A helical minibinder against a Rhodobacterales sulfotransferase family protein

A loop tryptophan with arginines close by marks the site on this target, a sulfotransferase family protein from Rhodobacterales.

Target sequence: MISHPRETLFVHIPKTGGQSVETVFLRDLGLSWRERDTLLLRHNDDRAKGPEKLAHLYASEYVALGHLEADRFARYLKFTIVRHPFDRVLSEYRYRAAAMQRRSAGRDMPDLDAFLQTDSSDEYSDLSRHLVPQVRYIRDAQGRCLVDEVLRFEDLAQQIAPLFTRIFGAVRALPHHNKSAQNAEMRLTAAQKEQVFLRYRADFEAFDYAP

Starting binder: DIEKVYDIIEKVIEEMDKDEDASEKAQKLIEEGFDILEKLYAEGKKDPKLYAELEDLFDRVEYLKDKSQ

Backbone model:
Amino acid sequence: MISHPRETLFVHIPKTGGQSVETVFLRDLGLSWRERDTLLLRHNDDRAKGPEKLAHLYASEYVALGHLEADRFARYLKFTIVRHPFDRVLSEYRYRAAAMQRRSAGRDMPDLDAFLQTDSSDEYSDLSRHLVPQVRYIRDAQGRCLVDEVLRFEDLAQQIAPLFTRIFGAVRALPHHNKSAQNAEMRLTAAQKEQVFLRYRADFEAFDYAP
Amino acid sequence: DIEKVYDIIEKVIEEMDKDEDASEKAQKLIEEGFDILEKLYAEGKKDPKLYAELEDLFDRVEYLKDKSQ
């Protein structure tokens, strides 16, 4: 997401609360959801421009794919939100289960074990963007962090308040941001936690998350 | 009718802009919108951009539901 009036770039990692952030920036410009292309949040059918949803561009892709000039990228405030990899995986699984049910095709959602082995060969698919490690969004090819601020989903309301005051010159609340109780019906087993840890080890290490 | 799908999109946006959790009403509206588009697709009246737009709204409603429960 890019807001040129605010000289701000938000790197939206899926399932980390980013839609609430995008709503604040839409409201800041008096934009409806339909006008989200002004913030580079639209569906995309041009592979020269990036993935299926431009909301999920990697930080490096804004310059590489021609969405932002390199001098503006260097100057703009760049931030992201990260989430505990166990909770993010469960959020993704619930999302995919709901999407399968909507299709009305009667297709059974794979169980959680089968889902944890899911992959996509198409880097631009929305599925691939939801499955890549969070570090992929914010690191260049040399492993250098490209964002200025990394916020935690688990403490988002507190961490984002000073950042929004800096960006907007005023206090802004996150709409629809509410820490629900965990879904007690869905938890990772010890074996599943090990599998998630091995796949997303870089996120545990980069963001100091405990397995 | 495609116009009905645009009207549904507006209603879902209105429901999501409330300072409340995503409602069961927003889910039912999205399901209705997909039913209309699927019927139009069966009649050869495909609109992939409108379908993708309704999928993006589905994603927002699912995000909001995850927070409400």
């Amino acid at each position: 997401m890019i807001s040129h009036p605010r000289e701000t770039l938000f790197v939206h990692i899926p399932k980390t609360g980013g839609q609430s952030v995008e709503t604040v920036f839409l409201r800041d410009l008096g934009l409806s959801w339909r006008e989200r292309d002004t913030l580079l949040l639209r569906h995309n059918d041009d592979r020269a421009k990036g993935p299926e949803k431009l909301a999920h561009l990697y930080a490096s892709e804004y310059v590489a794919l021609g969405h932002l000039e390199a001098d503006r990228f260097a100057r703009y405030l760049k931030f992201t939100i990260v989430r505990h990899p166990f909770d993010r995986v469960l959020s993704e699984y619930r999302y995919r289960a709901a999407a399968m049910q909507r299709r009305s095709a009667g297709r059974d959602m794979p169980d959680l074990d089968a889902f944890l082995q899911t992959d996509s060969s198409d880097e631009y698919s929305d599925l691939s963007r939801h499955l890549v490690p969070q570090v992929r969004y914010i690191r260049d090819a040399q492993g250098r962090c490209l964002v200025d601020e990394v916020l935690r989903f688990e403490d988002l309301a507190q961490q984002i308040a000073p950042l929004f005051t800096r960006i907007f010159g005023a206090v802004r609340a996150l709409p629809h941001h509410n820490k629900s109780a965990q879904n007690a019906e869905m938890r990772l087993t010890a074996a599943q936690k090990e599998q998630v840890f091995l796949r997303y080890r870089a996120d545990f290490e980069a963001f100091d998350y405990a397995p | 009718d495609i116009e009905k799908v645009y009207d549904i999109i507006e209603k879902v946006i209105e429901e999501m802009d409330k300072d409340e959790d995503a409602s069961e009403k927003a889910q039912k509206l999205i399901e209705e919108g997909f039913d209309i588009l699927e019927k139009l697709y069966a009649e050869g009246k495909k609109d992939p951009k409108l379908y993708a737009e309704l999928e993006d709204l589905f994603d927002r409603v699912e995000y909001l539901k995850d927070k409400s429960q």

All structures and all shifts in binding described here come from computation, and none has been checked by measurement.

The binder has 69 residues in three helices. At the start, its I13, D56, L57 and R60 surround that tryptophan, target W33, while its F58 lies along the target helix bearing Y95 and R102. Each variant edits the baseline, the best binder so far, and is carried forward only if predicted binding improves.

1. R60E leaves predicted affinity about the same. On helix 3, the arginine touches target Q19 and W33 and hydrogen-bonds to T23. Glutamate keeps only the Q19 contact and sits near the like-charged target E22, so the contacts do not explain why it is tolerated.

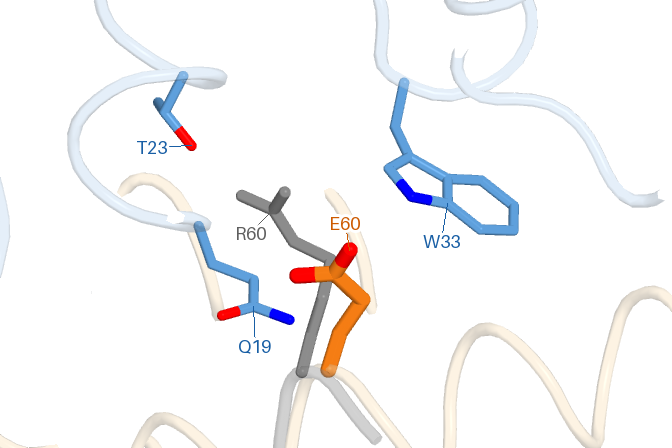
R60E is shown with target Q19, T23 and W33, with the old side chain gray, the new one orange and the target residues blue. Dashes in these pictures mark polar contacts in a single prediction; the discussion ignores those that don't recur across predictions.

2. With D17N, predicted binding is essentially unchanged. Neutralizing this helix 1 aspartate removes its salt bridge to target R27. A new bridge between binder K49 and target D45 may compensate.

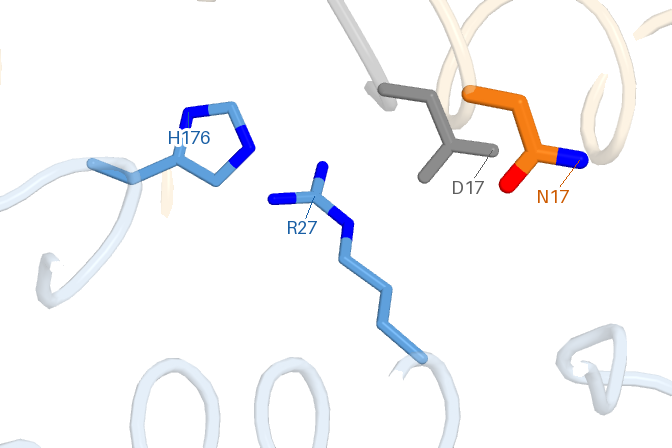
D17N is shown with target R27 and H176.

3. With E55D and E62F, predicted affinity increases, and the variant becomes the baseline. On helix 3, D55 forms salt bridges to target K53 and R102, where the longer glutamate had no stable partner. F62 keeps the packing against target Y95 and A98 and adds R94. Charge pairing, the broad aromatic surface or both could be responsible.

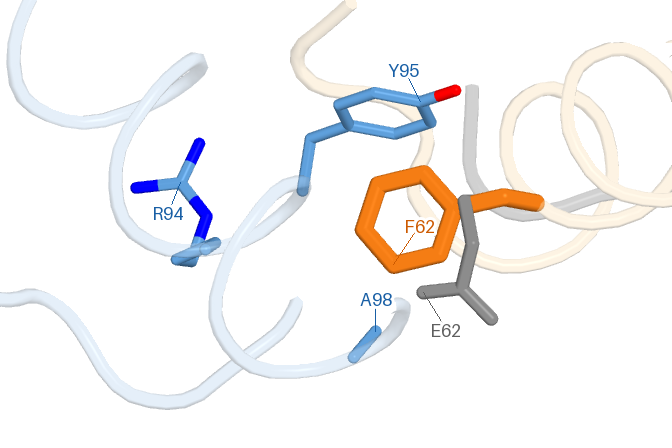
E62F is shown with target R94, Y95 and A98.

4. F34K with R60E is expected to give a weaker binder. On helix 2, lysine puts a positive charge beside target R102, where phenylalanine offered a neutral ring. Binder position 60 loses target T23 and W33, and the binder shifts. Since R60E alone was tolerated on the earlier baseline, repulsion at position 34 is a plausible cause, though it is not isolated.

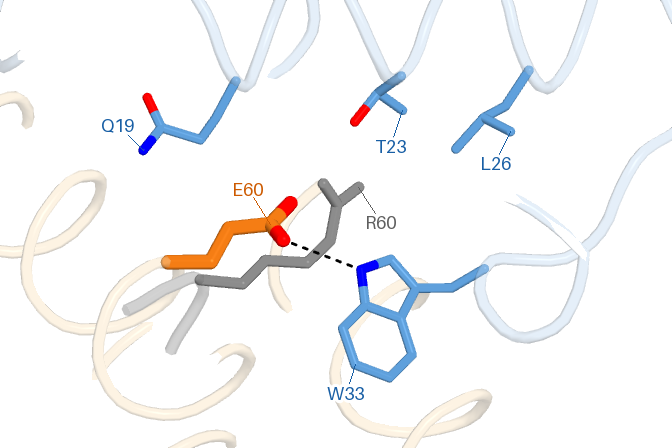
R60E is shown with target Q19, T23, L26 and W33.

5. E53N and F62D together make little difference to predicted binding. On helix 3, N53 trades a salt bridge to target R36 for a hydrogen bond and touches W33. D62 gives up target R94 and A98 but pairs with K15. New polar contacts may offset the lost ring, which does not appear indispensable.

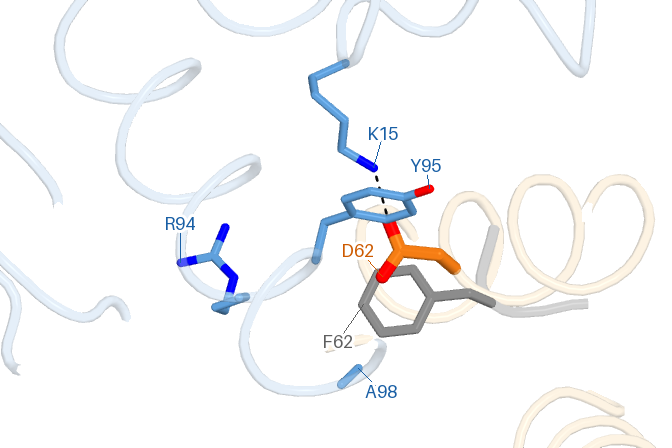
F62D is shown with target K15, R94, Y95 and A98.

6. Predicted affinity holds level with Q69N. Neither amide makes a lasting target contact from the binder's C-terminal tail, which probably explains the indifference to side-chain length.

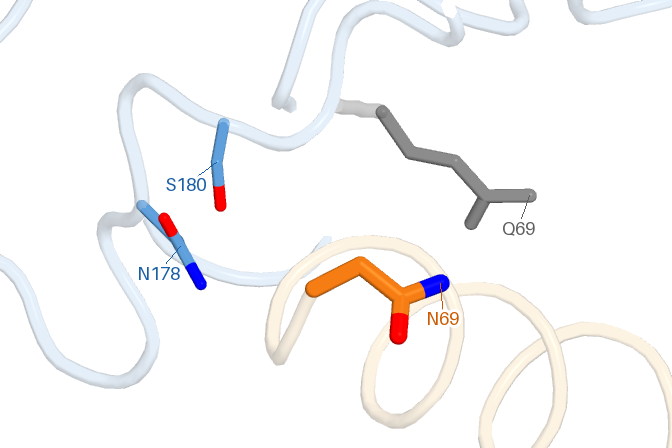
Q69N is shown with target N178 and S180, the old binder overlaid on the new pose.

7. D56A is expected to bind about as well as the baseline. Alanine on helix 3 still rests against target W33 but forfeits the salt bridges to R36 and K53. Those bridges may contribute little net energy, as can happen when charged groups must shed water to pair.

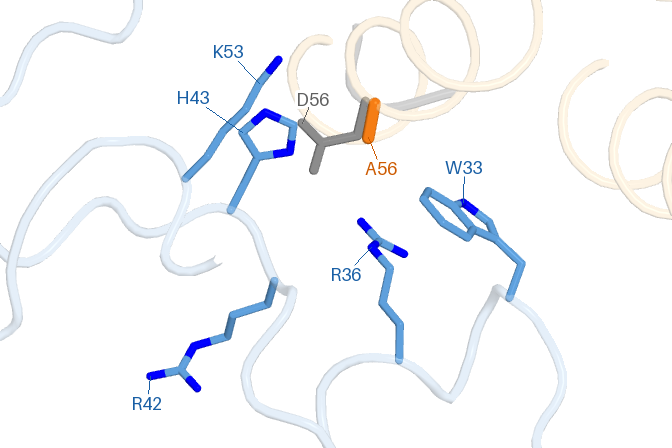
D56A is shown with target W33, R36, R42, H43 and K53.

8. With I13T and E38N, predicted binding is stronger, and both edits join the baseline. On helix 1, the smaller threonine keeps target R34 but lets go of W33. On helix 2, N38 hydrogen-bonds to the backbone of target R103, replacing glutamate's packing there and its bonds to S104. Binder S68 also gains a backbone hydrogen bond with target T16. Neither edit can be credited alone.

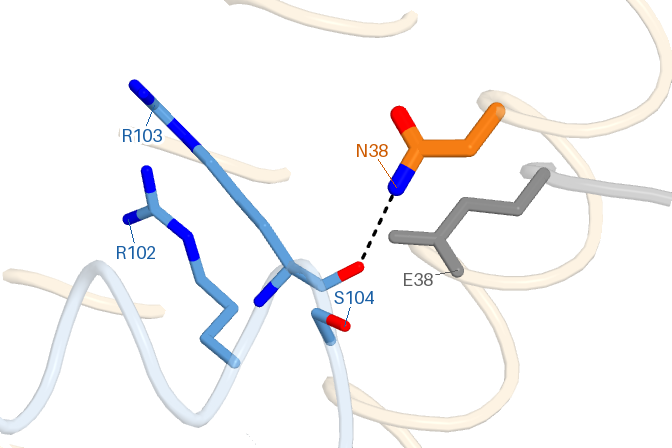
E38N is shown with target R102, R103 and S104.

9. E10K plus D59S decreases predicted affinity. Reversing the charge on helix 1 breaks the salt bridge to target R34. On helix 3, serine still contacts target Q19 and Y95 but loses the bridge to K53 and the hydrogen bond to Y95. Removing acids that face basic residues is the likely cost.

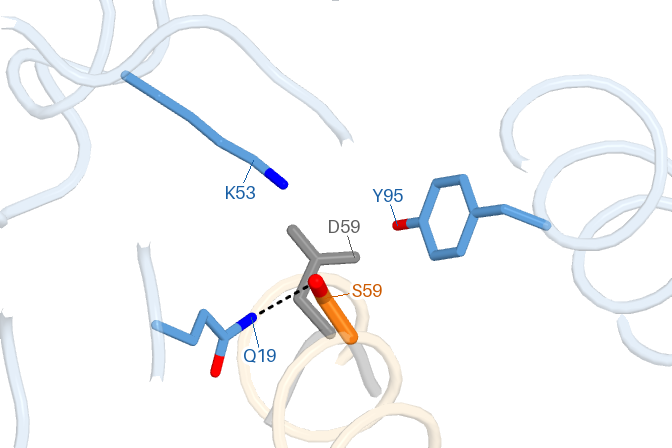
D59S is shown with target Q19, K53 and Y95.

10. With F58M, predicted binding is weaker. The helix 3 phenylalanine spans target Y95, A98, A99 and R102, whereas methionine reaches only R102. A flexible chain apparently cannot replace a flat ring over the surface that the small alanines leave open.

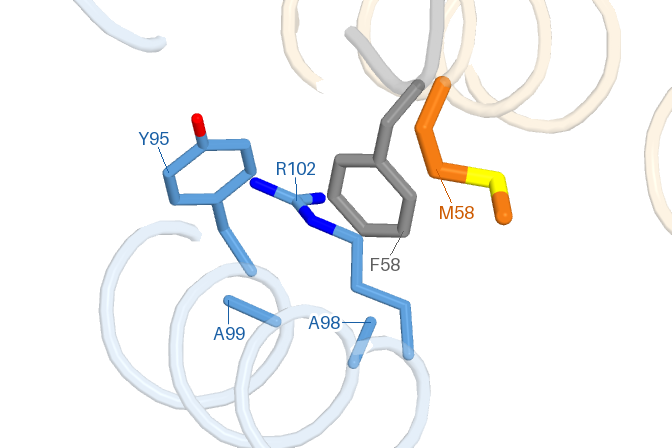
F58M is shown with target Y95, A98, A99 and R102.

11. The D19S and F58Y variant is expected to be a weaker binder. Serine in the loop after helix 1 loses a salt bridge to target R27. Tyrosine retains target Y95, A98 and R102 but not A99. Its hydroxyl may suit this patch poorly, although the missing bridge could equally be responsible.

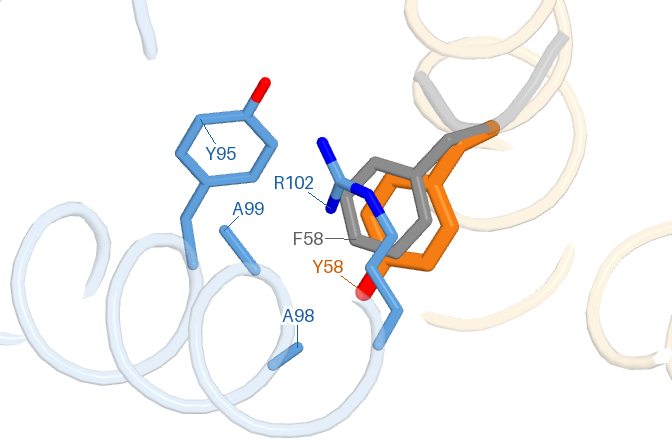
F58Y is shown with target Y95, A98, A99 and R102.

12. When D56N is paired with F62M, predicted affinity decreases. N56 touches target W33 in place of bridging to R36 and K53, while M62 leaves target Y95 and only grazes A98. Both positions accepted edits on an earlier baseline, so the cost may lie in losing charge pairing and packing together.

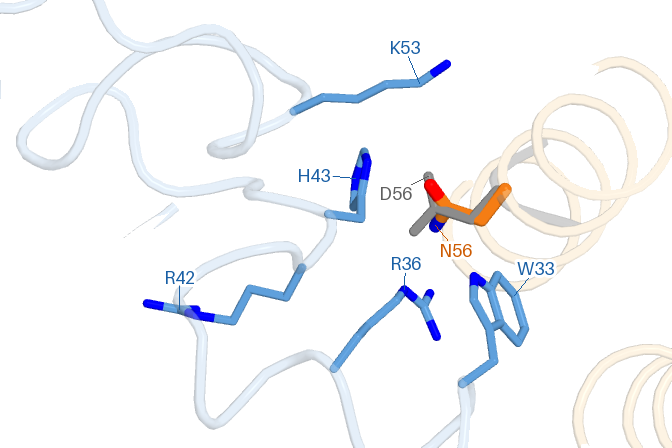
D56N is shown with target W33, R36, R42, H43 and K53.

13. E31L with F62M leaves predicted binding much as it was. Methionine again loses target Y95, but leucine on helix 2 settles against target Q101 and R102, where glutamate made only a glancing contact. Either this packing compensates or F62M costs little in itself.

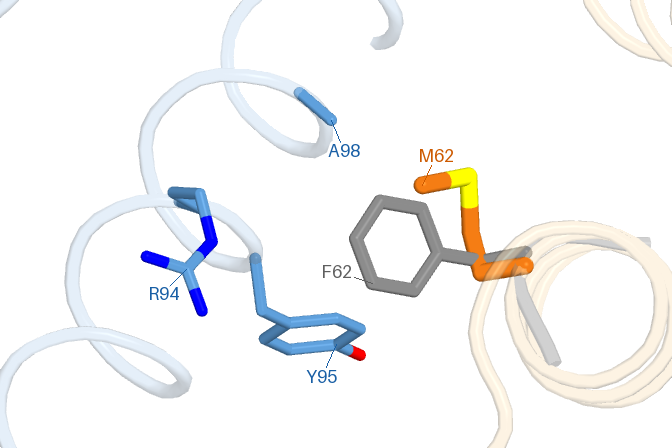
F62M is shown with target R94, Y95 and A98.

14. F34L increases predicted affinity greatly and enters the baseline. Leucine lies against target R102 just as phenylalanine did, but the binder repositions. On helix 1, its E3 now pairs with target R34 and its Y6 meets W33 and R34, while some contacts lapse, including the bridge from binder D55 to target K53. The smaller nonpolar side chain seems to act indirectly, by letting the bundle seat differently.

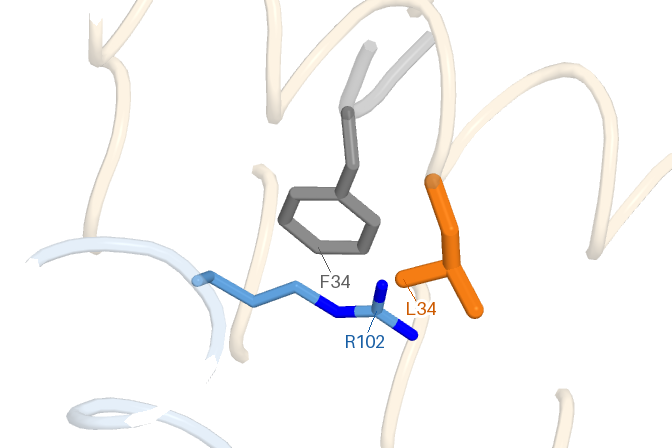
F34L is shown with target R102, the old binder overlaid on the new pose.

15. With T13M and L57M, predicted binding is far weaker. M13 presses against target W33 and R34, where threonine only brushed R27, and position 57 on helix 3 stays on W33. The binder moves, and its E3 and Y6 lose their newly gained contacts. The methionines may together crowd the tryptophan loop and displace helix 1.

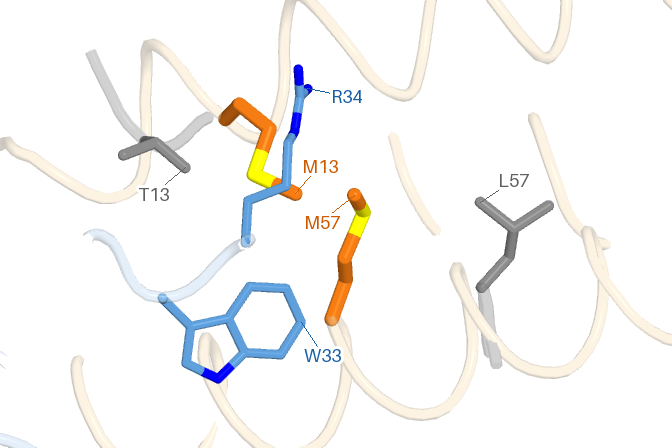
T13M and L57M are shown with target W33 and R34, the old binder overlaid on the new pose.

16. T13M with D35S has no clear effect on predicted affinity. Here M13 merely skims target T23 and R27, and position 35 on helix 2 has no stable contact before or after. This suggests that the previous loss involves L57M or the combination, rather than T13M alone.

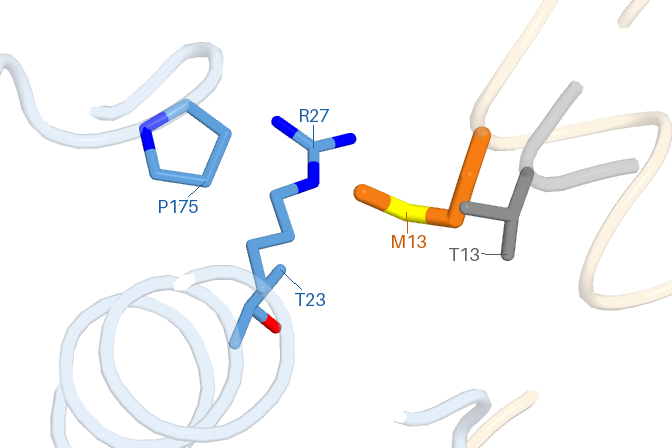
T13M is shown with target T23, R27 and P175.

17. I9M and K49N yield what is expected to be a weaker binder. Methionine on helix 1 keeps isoleucine's contact with target W33, and asparagine on helix 3 rests on target D45, which lysine scarcely reached. The cost may be indirect: binder Y51 loses target R103, and binder D56 loses its bridge to K53.

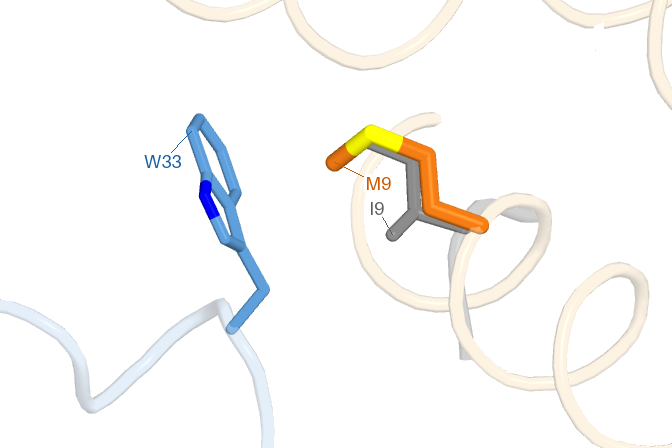
I9M is shown with target W33.

18. For L34D with Y63N, predicted affinity decreases. D34 gains a salt bridge to target R102, but N63 on helix 3 exchanges tyrosine's contacts with target Q19 and S20 for a hydrogen bond to K15. The binder shifts, parting its E3 from target R34 and its Y6 from W33. The added polar contacts apparently do not repay these losses.

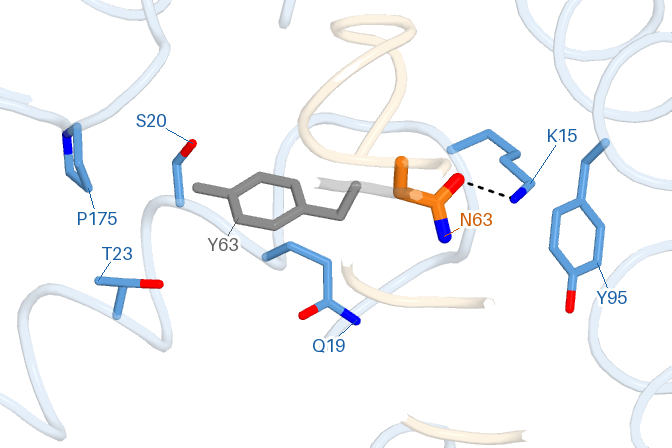
Y63N is shown with target residues including K15, Q19 and S20.

The best design is variant 14, which carries I13T, F34L, E38N, E55D and E62F. Its predicted binding is far stronger than that of the starting binder, and its interface is modelled with confidence.

Final binder: DIEKVYDIIEKVTEEMDKDEDASEKAQKLIEEGLDILNKLYAEGKKDPKLYAELDDLFDRVFYLKDKSQ

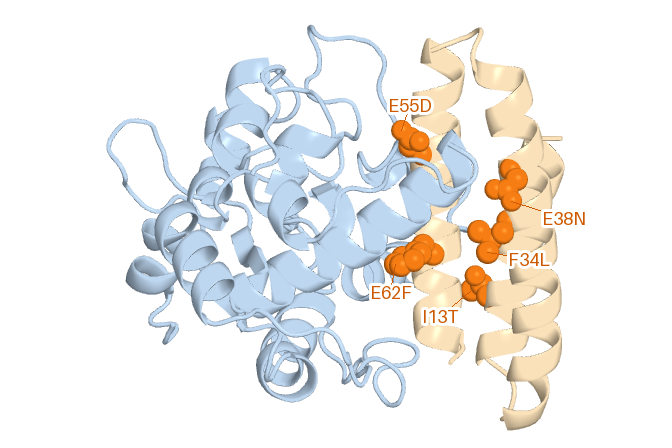
The final complex is shown with the target pale blue, the binder pale orange and the side chains that differ from the start as orange spheres.

Along the target helix bearing Y95, A98, A99 and R102, the predictions favor nonpolar side chains of the right shape. Single edits give the clearest evidence: phenylalanine over methionine at binder position 58, and leucine over phenylalanine at 34. Binder F62 extends this patch but appears more replaceable.

Around target W33, the favored arrangement has binder Y6, I9 and L57 on the ring, with acidic E3 and D7 facing target R34. Binder D59 pairs with target K53, and binder Y63 covers target Q19 and S20. Acids generally suit this basic site, although the bridges from binder D17 and D56 could each be removed at little predicted cost.

The predictions argue against methionines at both binder positions 13 and 57, and against removing the acids at 10 and 59 together. Paired edits also cast doubt on either charge at 34 and on a small polar residue at 63. Above all, they favor preserving how helix 1 sits on the tryptophan loop, since both the largest predicted gain and the largest predicted loss come with changes there.